# An antibody Fv against a DUF5071 domain-containing protein

The starting design is an antibody Fv that rests mainly through its VH loops on a largely helical face of a DUF5071 domain-containing protein.

Target sequence: MDIKKLIPKHKDDQEVIAGLKKLSFEQLEPIIPELLVWLQDANWPIARPVADILKPFADRIVPEIIKILKTNDGEWKRRILMSLARSTTDPLLLNEIERIAKFPSRDEIEDEVNLEAIAILNGEYK

Starting design: VH: QVQLVQSGAEVKKPGASVKVSCKASGYGLIRLIIHWVRQAPGQGLEWMGYINRQKGKAKYNEKFKGKATMTSDTSASTAYMELSSLRSDDTAVYYCARSDVYDDSEFYWGQGTTVTVSS VL: DIVMTQSPSTLSASVGDRVTITCKASQSFSYNLAWYQQKPGKAPKLLISDTSTLESGVPSRFSGSGSGTEFTLTISSLQPDDFATYFCQQSNSNLTTFGQGTKLEIK

Co-folded model of the target and the binder:
Amino acid sequence: MDIKKLIPKHKDDQEVIAGLKKLSFEQLEPIIPELLVWLQDANWPIARPVADILKPFADRIVPEIIKILKTNDGEWKRRILMSLARSTTDPLLLNEIERIAKFPSRDEIEDEVNLEAIAILNGEYK
Amino acid sequence: QVQLVQSGAEVKKPGASVKVSCKASGYGLIRLIIHWVRQAPGQGLEWMGYINRQKGKAKYNEKFKGKATMTSDTSASTAYMELSSLRSDDTAVYYCARSDVYDDSEFYWGQGTTVTVSS
Amino acid sequence: DIVMTQSPSTLSASVGDRVTITCKASQSFSYNLAWYQQKPGKAPKLLISDTSTLESGVPSRFSGSGSGTEFTLTISSLQPDDFATYFCQQSNSNLTTFGQGTKLEIK
């Protein structure tokens, strides 16, 4: 199976979703970085379906999530926390969420990433 | 890999404008950041700003705000940089360069576009 | 604003020499530092990313090191193809900044 063909090609590419839903984590793993790109903007129609596919595996992709949390894209960071981090038990991800809550960068303040981090730490999504 | 091909050289008079194109081709286009960098004759590299191709959002070096306008056409896989109110000291080679949304420090460069502004 | 200062501005050397180019940052923070080679009339070419990671296809005689505010590019045994201008780049801020360049010339 050519897994790269299941990477969404544009913001409205709903046709690949059924194929992605059938994949195990091991099959998804090579394209996780590309799938995460589609979470950059909540208004993209593909964003929620892709987030739903990734959510069960969120604590298995913590290194990729942390790479995003270290960028300057506050919108992407907020979207990642909202979609993938609200139920996390991973100690490294919780440590980064705590950093965002206590010592947010400028983009994290501007896009309210720190507020999402605080909500997660306060147990607001439990 | 992603390849960048820029539009050809331009000769302009002071007061005119110029629009340089940068066409991307290859794999991984959804992750592209396109930077613009200027190099005046005999000078170093000066970062002008970037555009996130997928989001259509640009960020400018403050020095170039109001002078440069960066846009993208995702259907054509092409980024543009427009310079307005050209002066002779805008004579330079203008490069586009790509980086990745995950890491904006590793630049891979187009071939450059020479813009000459002379009366 | 972070200023990147390279030294020397010009370096004369012979084939076979070991050369070192230094790049200093005006502020001490974690930096993603890269090195580029540029030949006359050509676009810059990425040599090293993340201070010390050699780009694929770059000869092993090139190496990078450094931390804090001081970073170096080393060419262990200079070849004729290495005479060019070298730039460092930092990108750990909202701005990308280049060093002013080091021209490596035949002695």
């Amino acid at each position: 199976m050519d897994i790269k063909k299941l990477i969404p090609k544009h913001k409205d590419d709903q046709e690949v979703i059924a194929g992605l839903k059938k994949l195990s984590f091991e099959q998804l793993e090579p394209i996780i970085p590309e799938l995460l790109v589609w979470l950059q903007d909540a208004n993209w129609p593909i964003a929620r379906p892709v987030a739903d596919i990734l959510k069960p595996f969120a604590d298995r992709i913590v290194p990729e999530i942390i790479k995003i949390l270290k960028t300057n894209d506050g919108e992407w960071k907020r979207r990642i926390l909202m979609s993938l981090a609200r139920s996390t038990t991973d100690p490294l991800l919780l440590n980064e969420i705590e950093r965002i809550a206590k010592f947010p960068s400028r983009d994290e303040i501007e896009d309210e990433v720190n507020l999402e981090a605080i909500a997660i730490l306060n147990g607001e999504y439990k | 890999q992603v390849q960048l091909v820029q539009s050809g050289a331009e000769v302009k008079k002071p007061g005119a404008s110029v629009k340089v194109s940068c066409k991307a081709s290859g794999y991984g286009l959804i992750r592209l950041i396109i930077h613009w960098v200027r190099q005046a004759p005999g000078q170093g590299l000066e970062w002008m700003g970037y555009i996130n191709r997928q989001k259509g959002k640009a960020k400018y070096n403050e020095k170039f705000k109001g002078k440069a306008t960066m846009t993208s056409d995702t259907s054509a896989s092409t980024a543009y940089m427009e310079l307005s109110s050209l002066r002779s000291d805008d004579t330079a080679v203008y490069y586009c360069a790509r980086s990745d949304v995950y890491d904006d420090s590793e630049f891979y460069w187009g071939q450059g576009t020479t813009v000459t502004v002379s009366s | 604003d972070i200023v990147m200062t390279q030294s020397p501005s010009t370096l004369s050397a012979s084939v076979g020499d070991r050369v070192t180019i230094t790049c200093k940052a005006s502020q001490s923070f974690s930096y993603n530092l890269a090195w580029y080679q540029q030949k006359p009339g050509k676009a810059p070419k990425l040599l090293i990313s993340d201070t010390s990671t050699l780009e694929s296809g770059v000869p092993s005689r090139f190496s990078g090191s450094g931390s804090g505010t001081e970073f170096t590019l080393t060419i262990s045994s200079l070849q004729p193809d290495d005479f060019a201008t070298y730039f460092c780049q930092q990108s750990n801020s909202n701005l990308t900044t280049f060093g002013q360049g080091t021209k490596l010339e035949i002695k």

Numbering is sequential along each chain, and binder residues are marked VH or VL. In CDR-H1, VH Ile30 and Arg31 lie against target Glu34 and Val37. CDR-H2 covers target Gln40 and Trp44 and extends lysines toward target Asp73 and Glu75. In CDR-H3, VH Val101 and Tyr102 meet target Trp76. All structures and outcomes here are computed predictions, with no experimental test behind them.

## The VH loops and the target's tryptophans

The first variant combines VH p.Gln54Leu with VL p.Asn32Glu. The glutamine lies against target Trp38 and Trp44, while the asparagine has no stable contact. The pair is predicted to stabilize the complex, and both edits are carried forward. Leucine meets the same tryptophans, the glutamate finds no lasting partner, and VH Arg31 leaves target Val37. Leucine may suit the aromatic rings, but the contacts do not reveal which edit helps.

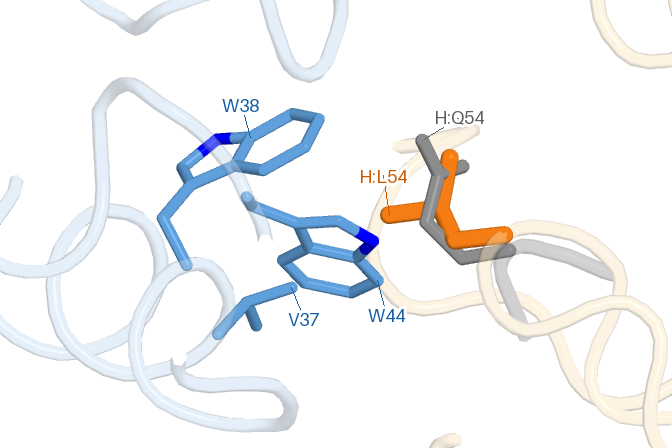
VH p.Gln54Leu beside target Trp38 and Trp44, with the old side chain gray, the new one orange and target residues blue. Here and below, any dashes link polar atoms that lie close in one sampled model; some don't hold up in repeat predictions, and the text doesn't count them.

Next come VH p.Leu54Ala, p.Tyr102Arg and p.Asp104Gln, with VL p.Leu95Thr. VH Leu54 contacts the tryptophan pair, and VH Tyr102 nestles among target Pro33, Lys67, Ile68 and Trp76, hydrogen-bonding to the proline's backbone. VH Asp104 grazes target Asn72, and VL Leu95 has no regular partner. The prediction is a strongly destabilized complex. The pose shifts, alanine loses target Trp38, and arginine abandons the tyrosine's pocket for target Val37 and a salt bridge with target Glu34. A charged group probably fits this mostly nonpolar pocket poorly, though the other edits may share the cost.

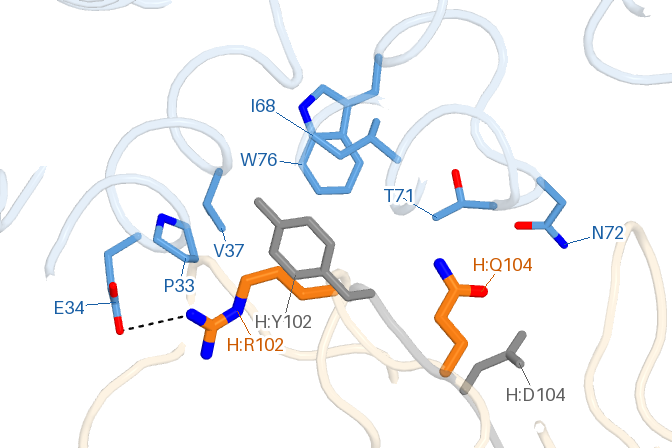
VH p.Tyr102Arg and p.Asp104Gln with target Pro33, Glu34, Val37, Asn72 and Trp76.

Another variant pairs VH p.Gly28Asn, at a site with no stable contact, with VH p.Tyr102Phe, which removes the hydroxyl from the ring beside target Pro33. Predicted stability is essentially unchanged, so neither edit is kept. Phenylalanine holds the pocket and adds target Leu36, while hydrogen bonds appear from VH Asn28 to target Glu34 and from VH Tyr50 to target Asn72. The ring seems to matter more than its hydroxyl.

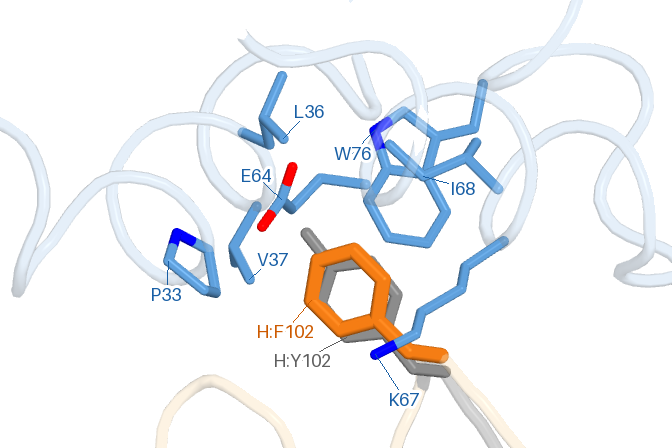
VH p.Tyr102Phe among target Pro33, Leu36, Lys67, Ile68 and Trp76.

VH p.Arg31Tyr and p.Leu54Val replace the arginine that pairs with target Glu34 and the leucine on target Trp38 and Trp44. Together they are predicted to destabilize the complex severely. No reliable binding arrangement emerges, so new contacts cannot be read. The missing charge and the shorter, branched valine are both plausible causes.

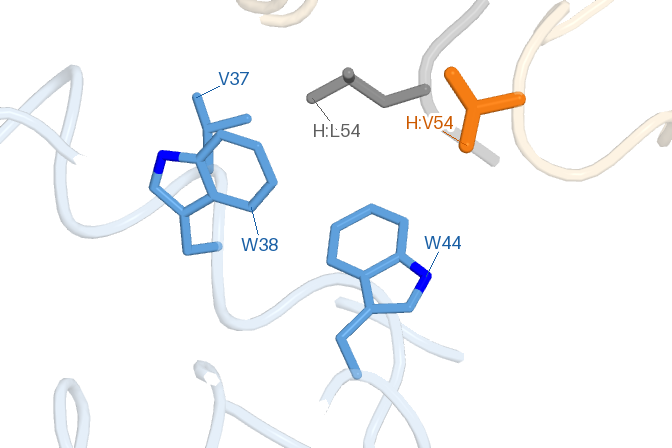
VH p.Leu54Val with target Val37, Trp38 and Trp44.

## CDR-H2, CDR-H3 and the neighboring Asn72 loop

VH p.Lys59Arg and VL p.Ser93Gly both border target Asn72, which the lysine brushes and the serine hydrogen-bonds through its own backbone. The complex is predicted to be about as stable as with the best design so far, which stays in place. Arginine makes no persistent contact, and glycine only skims target Asn72. That hydrogen bond apparently contributes little here.

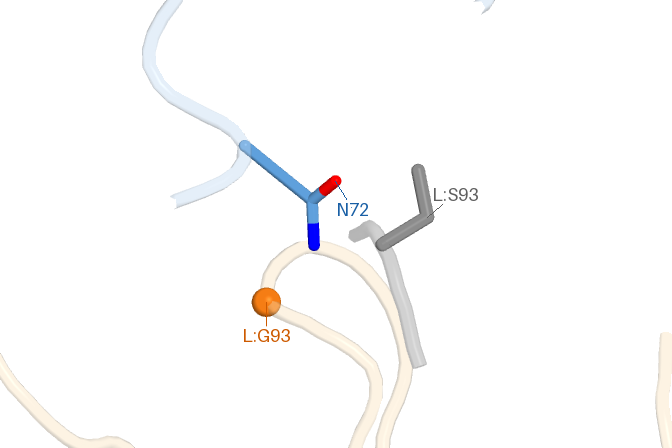
VL p.Ser93Gly near target Asn72, with the old binder superimposed on the new pose.

VH p.Leu54Gly removes the side chain lying on target Trp38 and Trp44, while VH p.Tyr102Phe revisits the pocket by target Pro33. This combination is predicted to destabilize the complex. Phenylalanine remains seated, but glycine hardly reaches target Trp44, and the pose shifts, costing CDR-H1 its packing against target Glu34. Since phenylalanine is tolerated in the earlier pairing, the small, flexible glycine is the likelier cause.

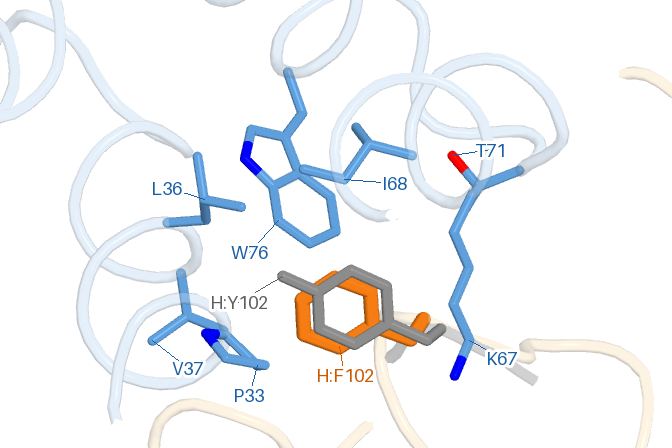
VH p.Tyr102Phe with target Pro33, Val37, Lys67, Ile68 and Trp76.

The same pocket edit, VH p.Tyr102Phe, now accompanies VL p.Asn94Asp, whose asparagine lightly touches target Asn72 and Arg106. Predicted stability holds level, and the variant is set aside. The ring retains target Pro33, Ile68 and Trp76, and VH Tyr50 again bonds to target Asn72. The aspartate forms no salt bridge with target Arg106, which may be why its charge brings no evident benefit.

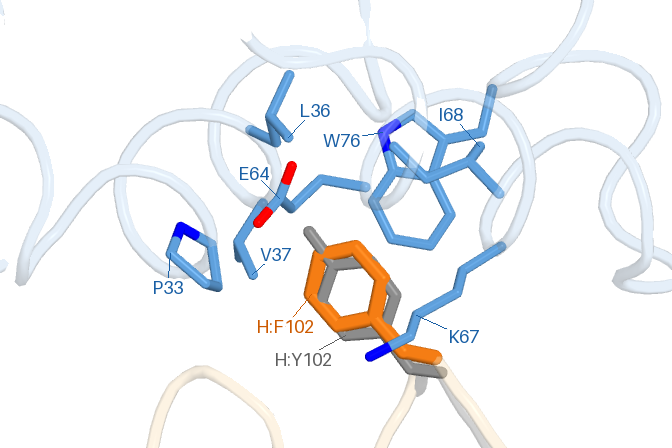
VH p.Tyr102Phe against target Pro33, Ile68 and Trp76.

With VH p.Leu54Trp and p.Lys59Leu, the residues replaced are the leucine on the tryptophan pair and the lysine grazing target Asn72. A large destabilization is predicted. The new indole keeps target Trp38 and Trp44 and reaches target His10, but VH Ile30 loses target Val37, and VH Leu59 has no stable partner. The bulky ring may displace CDR-H1, although losing the lysine could also matter.

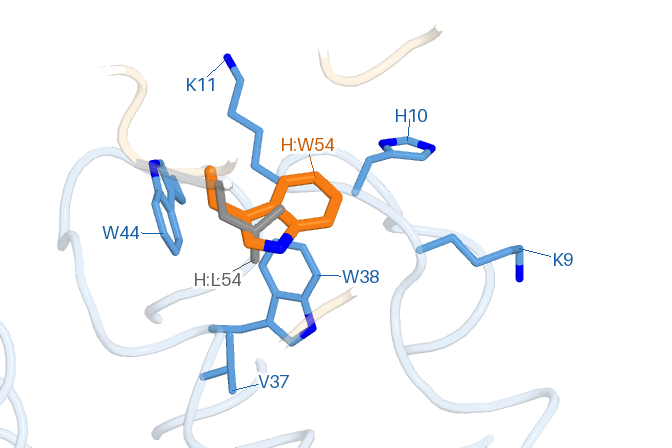
VH p.Leu54Trp with target His10, Val37, Trp38 and Trp44.

VH p.Leu54Asn changes that same tryptophan contact, alongside VH p.Phe107Met at a position that does not consistently meet the target. The predicted effect on the complex is neutral, and neither edit is retained. Asparagine still lies against target Trp38 and Trp44, though VH Ile30 loses target Val37. A polar residue of leucine's size thus seems adequate, suggesting that fit matters more here than hydrophobicity.

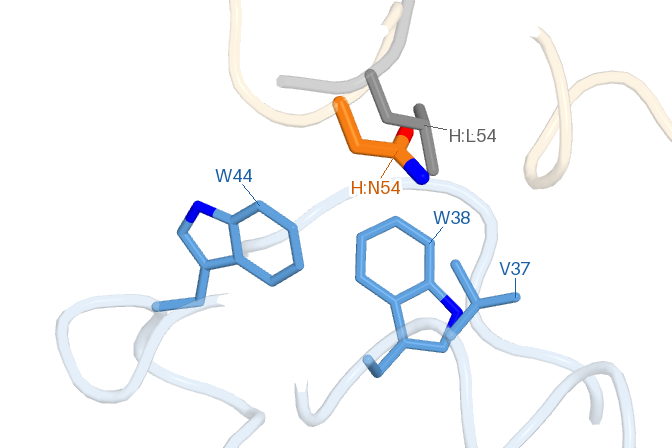
VH p.Leu54Asn beside target Val37, Trp38 and Trp44.

In the next variant, VH p.Val101Phe enlarges a residue resting on target Trp76, and VL p.Asn94Leu replaces one skimming target Asn72 and Arg106. The edits are predicted to destabilize the complex sharply. Phenylalanine keeps target Trp76 and adds target Val37 and Gln40, while leucine makes no lasting contact. The contacts alone do not explain the loss; crowding by the ring is one possibility.

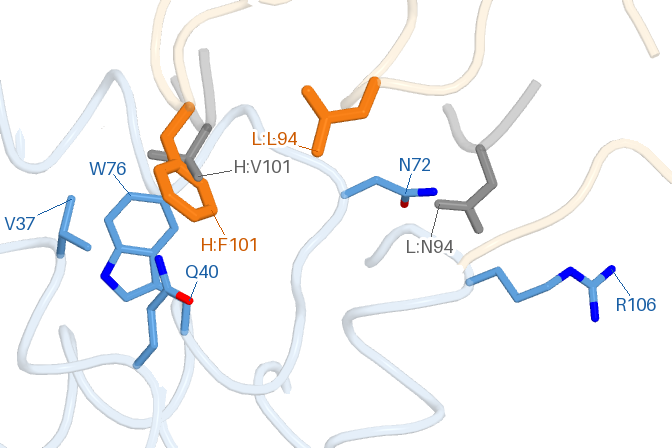
VH p.Val101Phe and VL p.Asn94Leu with target Val37, Gln40, Asn72, Trp76 and Arg106.

VH p.Asn52His and p.Lys55Tyr alter the polar part of CDR-H2. The asparagine hydrogen-bonds to target Gln40, and the lysine runs along target Gln40 and Trp44 to form salt bridges with target Asp73 and Glu75. Predicted stability falls far below that of the best design so far. The binder has no dependable placement. Tyrosine cannot supply the lysine's charge, a likely cost, but the histidine's share is unknown.

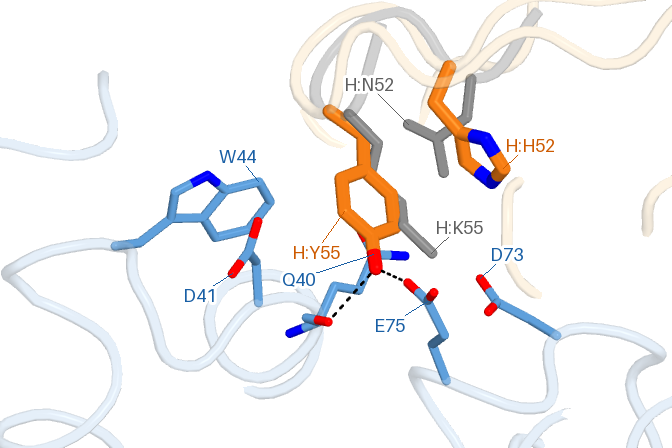
VH p.Lys55Tyr and p.Asn52His with target Gln40, Trp44, Asp73 and Glu75.

## CDR-L3 and the target helix around Glu34

VH p.Asp103Asn comes together with VL p.Thr51Ala, p.Leu95Pro and p.Thr96Tyr. None of the original residues holds a stable target contact. This set is predicted to stabilize the complex and becomes part of the best design so far. VL Tyr96 hydrogen-bonds to target Asn72, and VH Arg31 regains target Val37, while the other new residues remain without regular partners. The tyrosine's reach is an attractive explanation, and proline may stiffen the loop, but no edit is isolated.

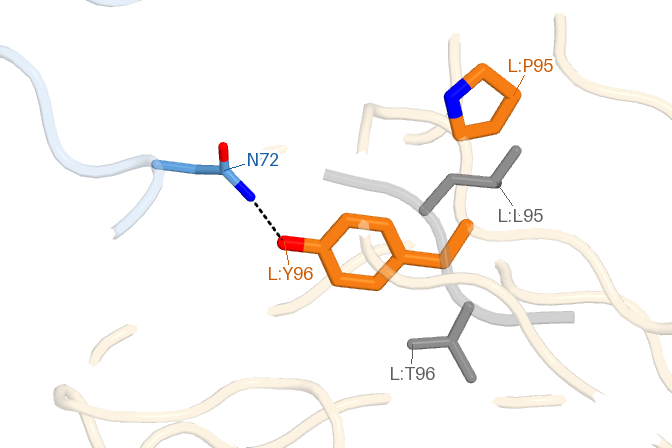
VL p.Thr96Tyr and p.Leu95Pro near target Asn72.

On this background, VH p.Tyr102Phe is paired with VL p.Asn92Phe. The tyrosine occupies the pocket by target Pro33, and the asparagine just reaches target Asn72. Further stabilization is predicted, and both edits are kept. VL Phe92 lies against target Arg99 and Ser105, while VH Phe102 contacts target Pro33, Leu36, Val37, Ile68 and Trp76. VH Lys57 gains a salt bridge to target Asp41 and VH Asp104 engages target Thr71 and Asn72, although CDR-H1 sheds some packing. Because earlier variants with VH Phe102 bring no gain, the new VL surface is the likelier contributor, though the edits may cooperate.

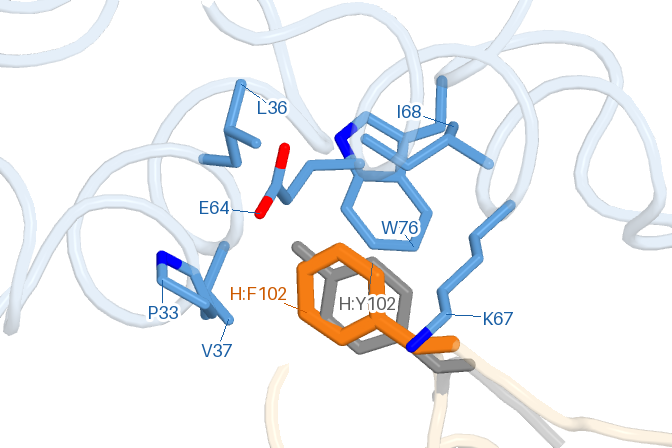
VH p.Tyr102Phe among target Pro33, Leu36, Val37, Ile68 and Trp76.

VH p.Arg31His and VL p.Ser93Tyr replace an arginine that pairs with target Glu34 and touches target Val37, and a serine bonded to the backbone of target Arg106. The complex is predicted to be greatly destabilized. Histidine keeps only target Val37, and tyrosine trades the hydrogen bond for packing against target Ser105 and Arg106. Salt bridges from VL Asp1 to target Arg106 and from VL Glu32 to target Lys70 also disappear. The added packing probably cannot repay these polar losses.

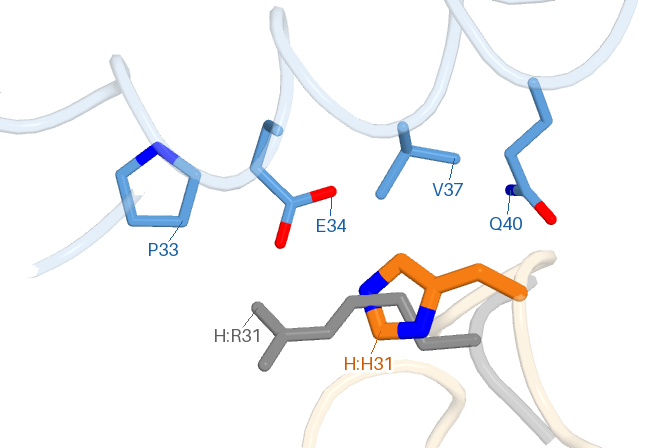
VH p.Arg31His with target Pro33, Glu34, Val37 and Gln40.

## The whole interface

The best design overall carries VH p.Gln54Leu, p.Tyr102Phe and p.Asp103Asn, with VL p.Asn32Glu, p.Thr51Ala, p.Asn92Phe, p.Leu95Pro and p.Thr96Tyr. Its complex is predicted to be far more stable than the starting one, and its interface is modelled with confidence.

Final design: VH: QVQLVQSGAEVKKPGASVKVSCKASGYGLIRLIIHWVRQAPGQGLEWMGYINRLKGKAKYNEKFKGKATMTSDTSASTAYMELSSLRSDDTAVYYCARSDVFNDSEFYWGQGTTVTVSS VL: DIVMTQSPSTLSASVGDRVTITCKASQSFSYELAWYQQKPGKAPKLLISDASTLESGVPSRFSGSGSGTEFTLTISSLQPDDFATYFCQQSFSNPYTFGQGTKLEIK

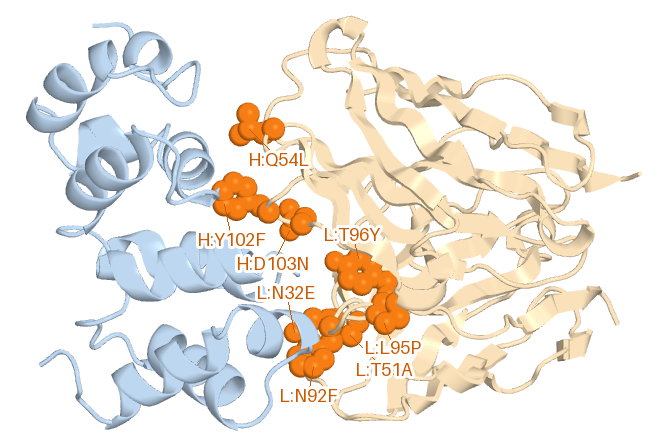
The whole final complex, with the target pale blue, the binder pale orange and side chains that differ from the start as orange spheres.

Against this target, the predictions favor an aromatic ring at VH 102 for the pocket formed by target Pro33, Ile68 and Trp76, a compact residue at VH 101, and a medium-sized one at VH 54 against target Trp38 and Trp44. Around these they favor complementary polar groups: VH Arg31 for target Glu34, VH Asn52 for target Gln40, and VH Lys55 and Lys57 for the acidic patch of target Asp41, Asp73 and Glu75.

On VL, the favored combination places Phe92 against target Arg99 and Ser105, Tyr96 at target Asn72, Ser93 at the backbone of target Arg106, and Glu32 opposite target Lys70. The predictions argue against removing the positive charges at VH 31 and 55, putting arginine at VH 102, enlarging VH 101, or making VH 54 very small or very bulky. Since every variant combines edits, each of these single-position preferences remains an inference.